Target, an HMA domain-containing protein from Brassicaceae: MSVYYIEQQIMVLKVHMRCGKCRTKALKIAAETYGVTSIRLEGEDQEKLFVEGHQVEVDKLVQVLKKKVGYTQILYVSSL

Starting antibody Fv, numbered sequentially along each chain: VH: QVQLVQSGAEVKKPGSSVKVSCKASGYGALYYQLHWVRQAPGQGLEWMGWIIMEFGFTQYNEKFKGRVTITADKSTSTAYMELSSLRSEDTAVYYCARREPGLFYWGQGTTVTVSS VL: DIQMTQSPSSLSASVGDRVTITCKASQNIYTYLAWYQQKPGKAPKSLISSASYLQSGVPSRFSGSGSGTDFTLTISSLQPEDFATYFCQQDYSSTYTFGQGTKVEIK

All structures and binding outcomes here are computed predictions, not measurements.

## Variant 1

VH p.Phe57Gln + VL p.Tyr92Phe alters two aromatic residues of the starting template. VH Phe57 lies against target Thr24, Leu27, Lys28, Ala31 and Ile39, while VL Tyr92 grazes target Tyr34. For this variant, the predicted strength of binding shrinks sharply. No reliable pose emerges, but polar glutamine probably suits this largely nonpolar patch poorly.

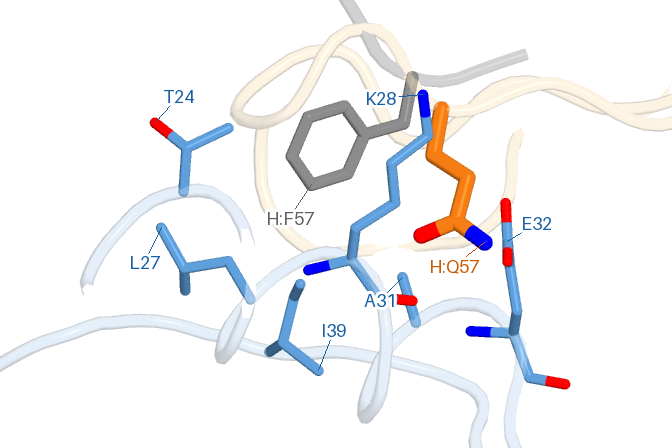
VH p.Phe57Gln is overlaid on the template's pose, with the old side chain gray, the new one orange, and target residues including Leu27, Lys28 and Ile39 blue. Each close-up shows one of several predicted models, with close polar atoms joined by dashes; the text goes by what most predictions agree on, which may be fewer bonds.

## Variant 2

VL p.Tyr32Asp + VL p.Tyr92Thr removes two tyrosines. The first contacts target Gln55 and hydrogen-bonds to its backbone, and the second brushes target Tyr34. Here the prediction is that binding is far down. The complex cannot be modelled with confidence, so lost aromatic packing is only a possible cause.

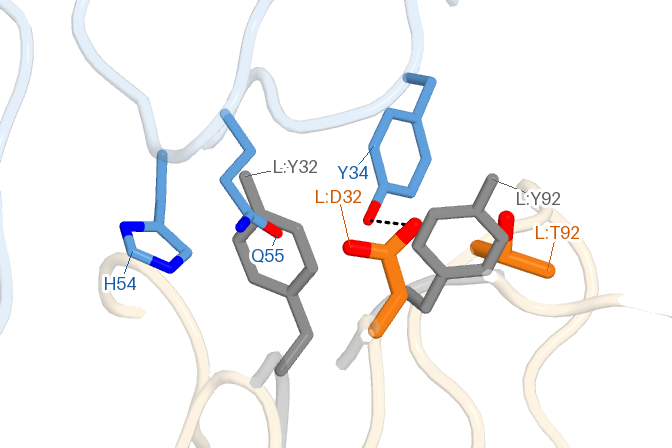
VL p.Tyr32Asp + VL p.Tyr92Thr appears with target Tyr34, His54 and Gln55.

## Variant 3

In VH p.Trp50Val + VH p.Arg99Thr, the outgoing tryptophan just reaches target Ala31 and the arginine rests on target Thr37. Computed binding is greatly weakened relative to the template. The pose is uncertain; the shorter side chains may leave gaps or give the binder's loops less support.

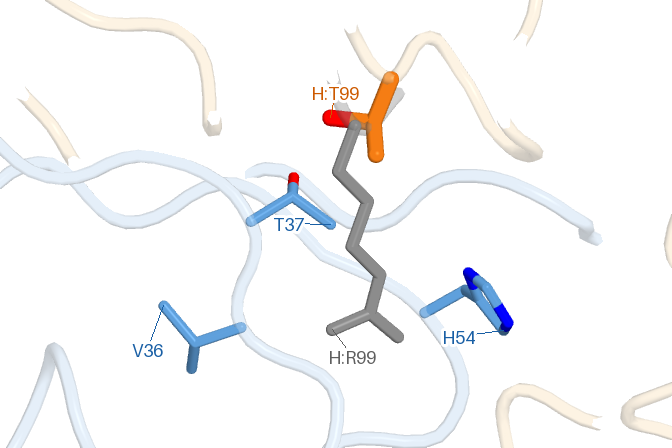
VH p.Arg99Thr is overlaid on the template's pose near target Val36, Thr37 and His54.

## Variant 4

VH p.Phe55Tyr + VL p.Tyr92Ala adds a hydroxyl to a ring lying on target Leu27 and Ile39, and removes a ring that skims target Tyr34. For this pair, the predicted strength of binding grows, and the variant becomes the template.

VH Tyr55 keeps the old contacts, reaches target Arg40 and hydrogen-bonds to the backbone of target Leu41. VH Tyr31 gains packing against target Ile39, while VL Ala92 has no stable contact. The hydroxyl plausibly anchors the ring to the target strand, although neither substitution is tested alone.

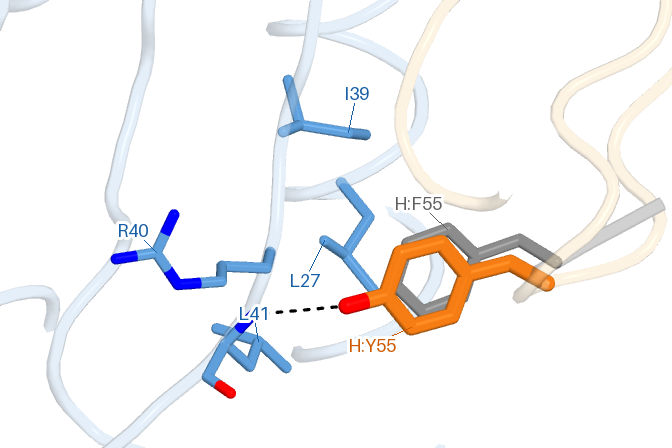
VH p.Phe55Tyr is shown with target Leu27, Ile39, Arg40 and Leu41.

## Variant 5

VH p.Ala29Ser + VH p.Phe57Leu replaces an alanine with no lasting target contact and the ring covering target Thr24, Leu27, Lys28 and Ile39. The computed call is that binding is about flat, so the template stays.

VH Leu57 retains only target Leu27 and Lys28, VH Ser29 remains unengaged, and VH Pro101 loses target Gly53. A smaller hydrophobic residue appears sufficient against this helix.

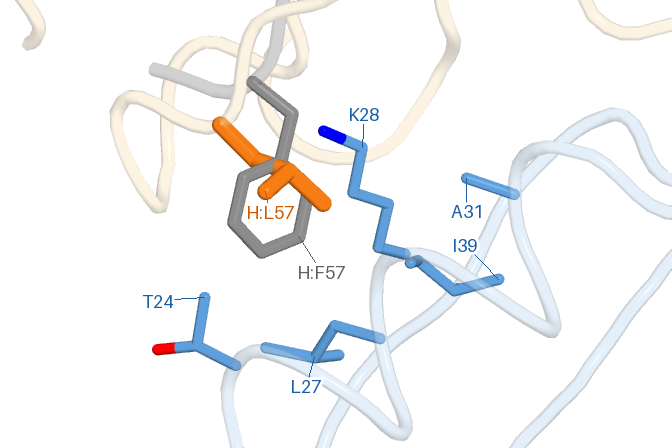
VH p.Phe57Leu is shown with target Thr24, Leu27, Lys28 and Ile39.

## Variant 6

VL p.Leu54Pro + VL p.Asp91Thr changes a leucine lightly touching target Tyr4 and an aspartate set against target Tyr34. Predicted binding is weakened relative to the template. VL Pro54 has no stable contact, and VL Thr91 forms a backbone hydrogen bond to target Tyr34. Proline may distort its loop, or the lost aspartate packing may matter.

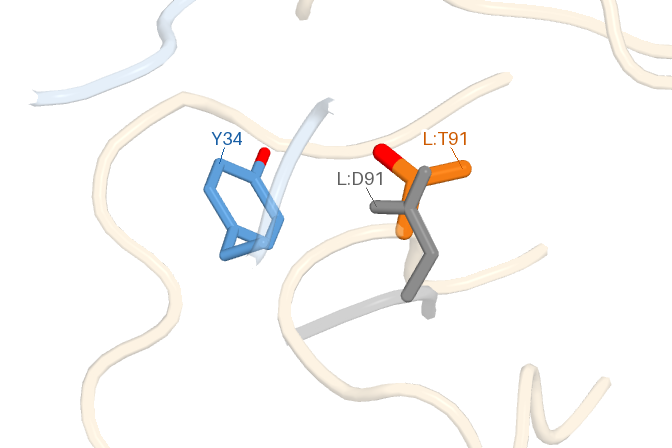
VL p.Asp91Thr appears beside target Tyr34, with the template overlaid on the new pose.

## Variant 7

VH p.Pro101Ser + VL p.Ser49Tyr replaces a proline nestled among target Gln8, Thr37, Glu52, Gly53 and His54, and a framework serine grazing target Ile6 and His54. For this variant, modelled binding strength shrinks greatly.

VL Tyr49 lies against target Ile6 and His54 and hydrogen-bonds to the Ile6 backbone, but VH Ser101 makes only glancing contacts. Losing the proline's close fit probably outweighs the tyrosine's additions.

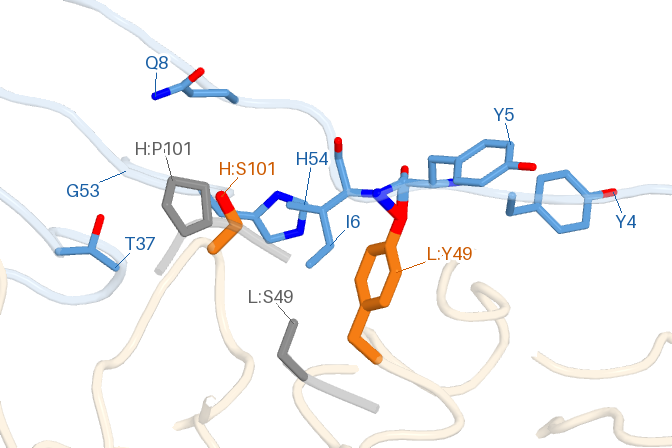
VH p.Pro101Ser + VL p.Ser49Tyr is shown with target Ile6, Gln8, Thr37 and His54.

## Variant 8

VH p.Pro101Asn + VL p.Leu54Ile changes the same proline and the leucine bordering target Tyr4. The prediction is that binding is steeply down. VH Asn101 contacts target Ile6 instead of the proline's partners, and VL Ile54 holds no steady contact. A more flexible, polar residue seems unable to reproduce the ring's fit.

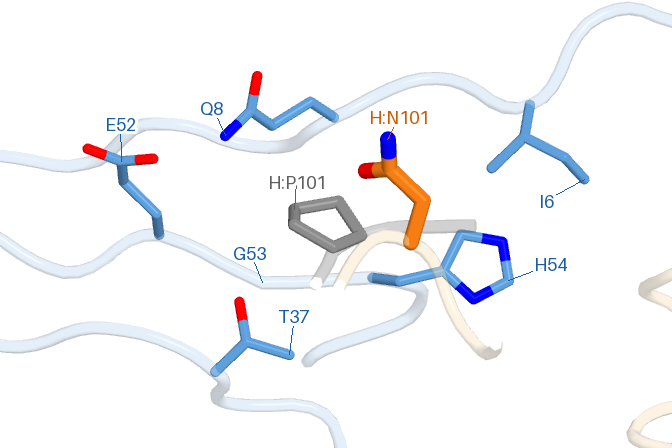
VH p.Pro101Asn appears with target Ile6, Gln8, Thr37 and His54.

## Variant 9

VH p.Arg99Val + VL p.Tyr53Pro replaces the arginine on target Thr37 and a tyrosine against target Ile6 and Gln55. Relative to the template, expected binding is weakened. VL Pro53 meets target Tyr4, Tyr5 and Ile6 but not Gln55, and VH Val99 scarcely reaches target Thr37. Valine may be too short, though either loss could contribute.

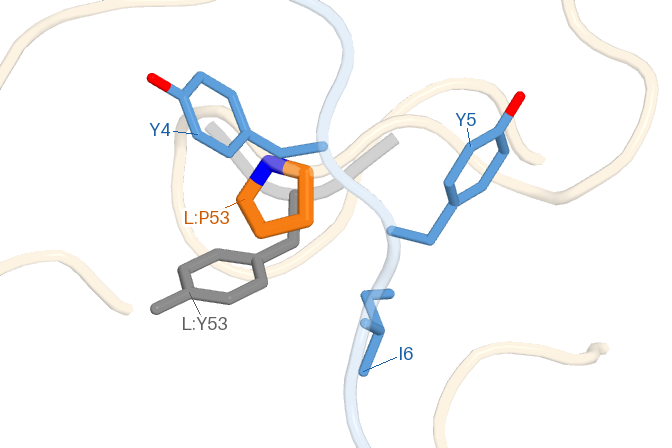
VL p.Tyr53Pro appears with target Tyr4, Tyr5 and Ile6, with the template overlaid on the new pose.

## Variant 10

VH p.Pro101Val + VL p.Tyr53Ile puts branched aliphatic residues in place of the proline by target Thr37 and the tyrosine on target Ile6 and Gln55. For this pair, predicted binding strength falls sharply. No dependable pose is available, but hydrophobicity alone apparently cannot replace both rings.

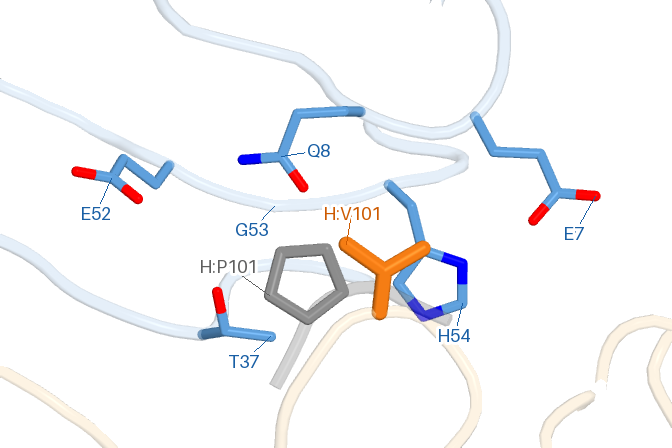
VH p.Pro101Val is shown with target Gln8, Thr37, Gly53 and His54.

## Variant 11

VH p.Arg99Tyr + VH p.Glu100Thr removes adjacent charges: the arginine on target Thr37 and a glutamate skimming target Thr37 and His54. Here the computed call is that binding is down.

VH Tyr99 contacts target His54 instead, VH Thr100 has no stable partner, and VH Tyr31 loses its packing with target Ile39. This suggests a looser hold on the strand bearing target Thr37 and Ile39.

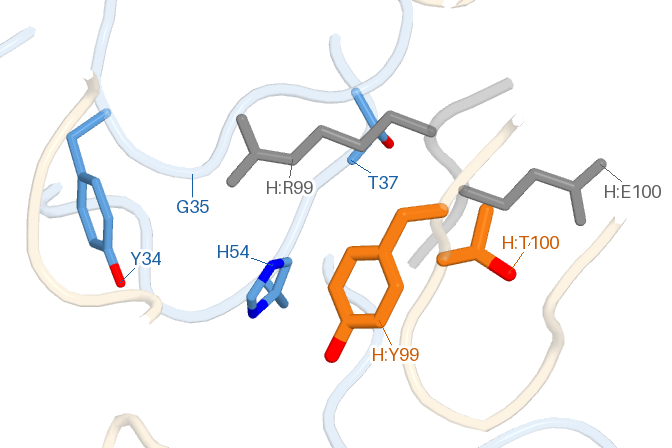
VH p.Arg99Tyr + VH p.Glu100Thr appears with target Tyr34, Thr37 and His54.

## Variant 12

VH p.Tyr31Val + VL p.Tyr53Arg replaces two contacting tyrosines. VH Tyr31 lies on target Ile39 and Arg40 and shares a backbone hydrogen bond with Ile39, while VL Tyr53 meets target Ile6 and Gln55. Modelled binding is weakened relative to the template.

VH Val31 keeps only the backbone bond, and VL Arg53 merely brushes target Tyr5 and Glu7. Lost aromatic packing at either site is a likely cause.

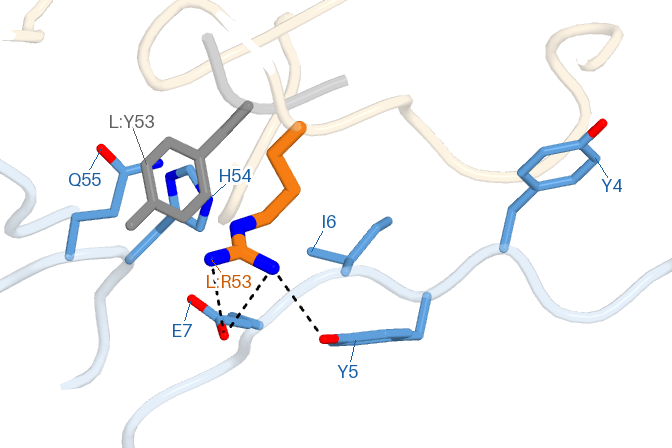
VL p.Tyr53Arg is shown with target Tyr5, Ile6, Glu7 and Gln55.

## Variant 13

VH p.Phe57Tyr + VL p.Tyr32Phe adds a hydroxyl to the ring over target Leu27 and Lys28, and removes one from a ring that now rests on target Tyr34. For this variant, computed binding strength shrinks greatly. With no trustworthy pose, contacts cannot explain the result, and either hydroxyl change could be responsible.

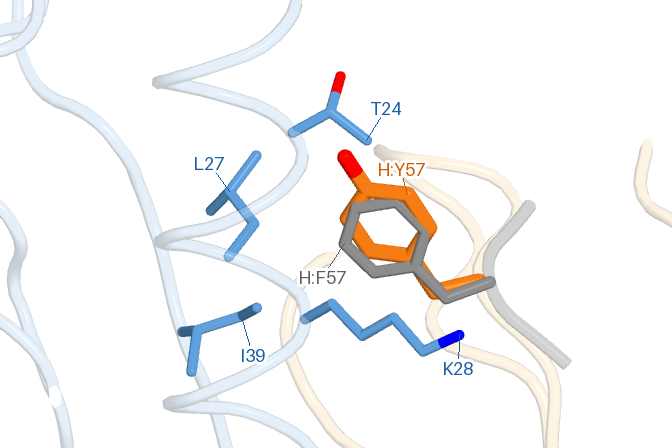
VH p.Phe57Tyr appears with target Thr24, Leu27, Lys28 and Ile39.

## Variant 14

VH p.Tyr31Trp + VH p.Phe57Trp enlarges the ring on target Ile39 and Arg40 and the ring facing the target helix. The prediction is that binding is far down. The binder has no reliable placement, possibly because tryptophan crowds one or both sites.

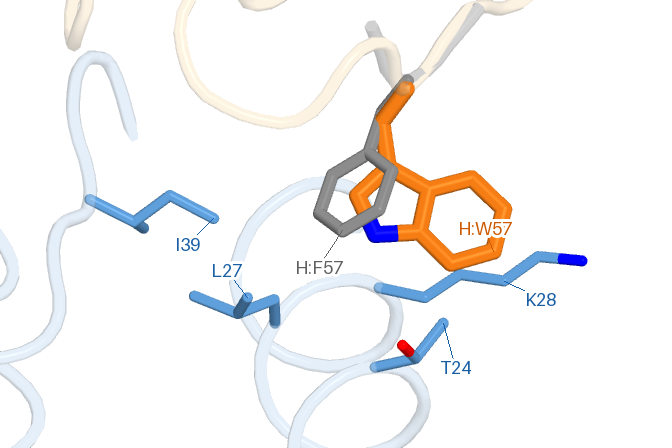
VH p.Phe57Trp is shown with target Thr24, Leu27, Lys28 and Ile39.

## Variant 15

VH p.Pro101Ser + VL p.Tyr53Trp exchanges the proline among target Gln8, Thr37 and their neighbours, and the tyrosine on target Ile6 and Gln55. Predicted binding is weakened relative to the template. VH Ser101 hydrogen-bonds to target Gln8, and VL Trp53 shifts to target Glu7. These contacts apparently do not repay the lost packing.

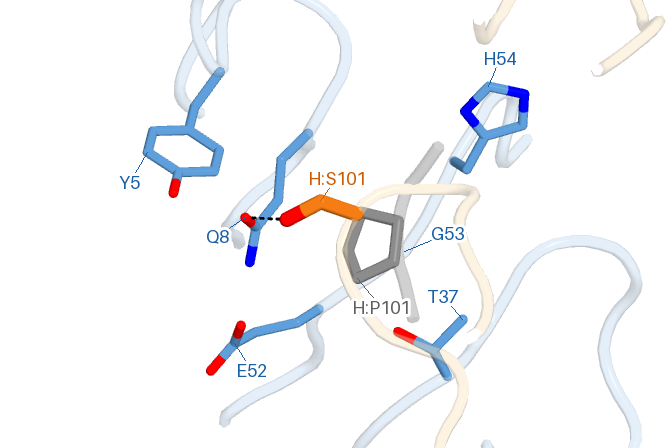
VH p.Pro101Ser appears with target Gln8, Thr37, Gly53 and His54.

## Variant 16

VH p.Tyr32His + VH p.Phe57Leu replaces a tyrosine that lies on target Thr37 and Ser38 and hydrogen-bonds to target Glu52, along with the ring over target Thr24, Leu27, Lys28 and Ile39. For this pair, the predicted strength of binding grows greatly, and the variant becomes the template.

VH His32 keeps the strand packing without the hydrogen bond, and VH Leu57 contacts target Leu27 and Lys28. Elsewhere, VH Thr58 gains a backbone hydrogen bond to target Lys28, VL Tyr53 reaches target His54, and VL Gln55 meets target Ile6. The smaller side chains may let both chains settle closer. Variant 5 also carries VH Leu57 and is roughly neutral, which points to the histidine or the combination without isolating either.

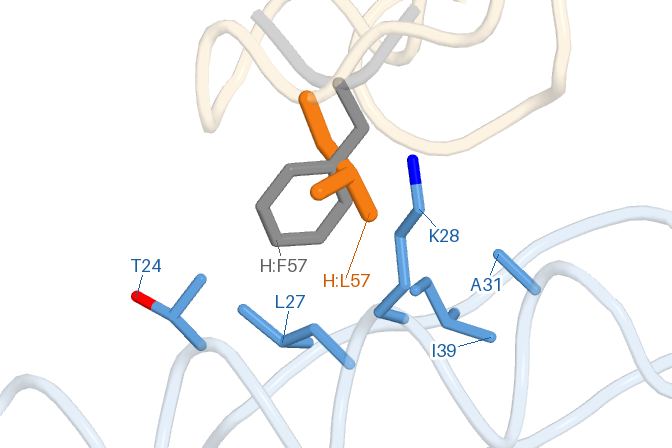
VH p.Phe57Leu is shown with target Leu27, Lys28, Ala31 and Ile39.

## Variant 17

VH p.Tyr55Met + VH p.Arg99Leu replaces the tyrosine spanning target Leu27, Ile39, Arg40 and the Leu41 backbone, and the arginine on target Thr37. The computed call is that binding is sharply down. No pose is secure, but methionine lacks the tyrosine's ring and hydroxyl, and leucine lacks the arginine's reach and charge, any of which may matter.

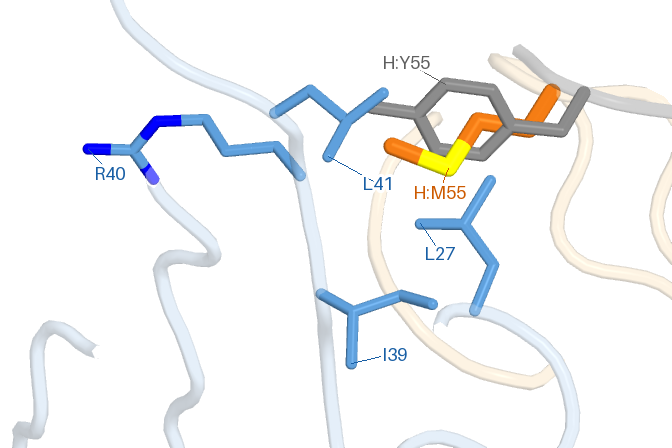
VH p.Tyr55Met appears with target Leu27, Ile39, Arg40 and Leu41.

## What the predictions favor

Variant 16 is the best design overall, with predicted binding far above the start. It carries VH p.Tyr32His + VH p.Phe55Tyr + VH p.Phe57Leu + VL p.Tyr92Ala.

Final sequence: VH: QVQLVQSGAEVKKPGSSVKVSCKASGYGALYHQLHWVRQAPGQGLEWMGWIIMEYGLTQYNEKFKGRVTITADKSTSTAYMELSSLRSEDTAVYYCARREPGLFYWGQGTTVTVSS VL: DIQMTQSPSSLSASVGDRVTITCKASQNIYTYLAWYQQKPGKAPKSLISSASYLQSGVPSRFSGSGSGTDFTLTISSLQPEDFATYFCQQDASSTYTFGQGTKVEIK

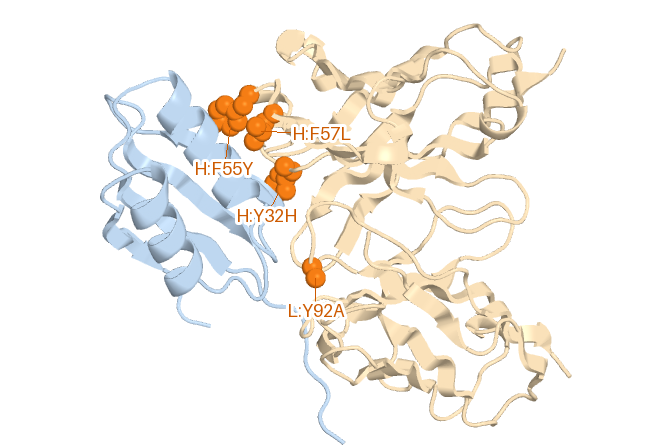
The final complex shows the target in pale blue, the binder in pale orange and the substituted side chains as orange spheres.

In this confidently modelled interface, VH Tyr31 and VH Gln33 pair backbone to backbone with target Ile39 and Thr37. Around that strand, the predictions favor tyrosine at VH 31, a compact histidine ring at VH 32, a long arginine at VH 99 and a rigid proline at VH 101. They also favor tyrosine at VH 55, combining nonpolar packing with a hydrogen bond to target Leu41, and a modest hydrophobe such as leucine at VH 57 against the helix. On the light chain, VL Tyr32 and VL Asp91 meet target Tyr34, while VL Tyr53 and VL Leu54 engage the target's N-terminal segment. VL 92 needs no ring.

The predictions argue against glutamine, tyrosine or tryptophan at VH 57, and against replacing VH Arg99, VH Pro101, VL Tyr32 or VL Tyr53. Because every variant pairs two substitutions, these preferences remain inferences. Overall, they favor adding hydrogen bonds while preserving the main packing, rather than trading a close fit for a new polar contact.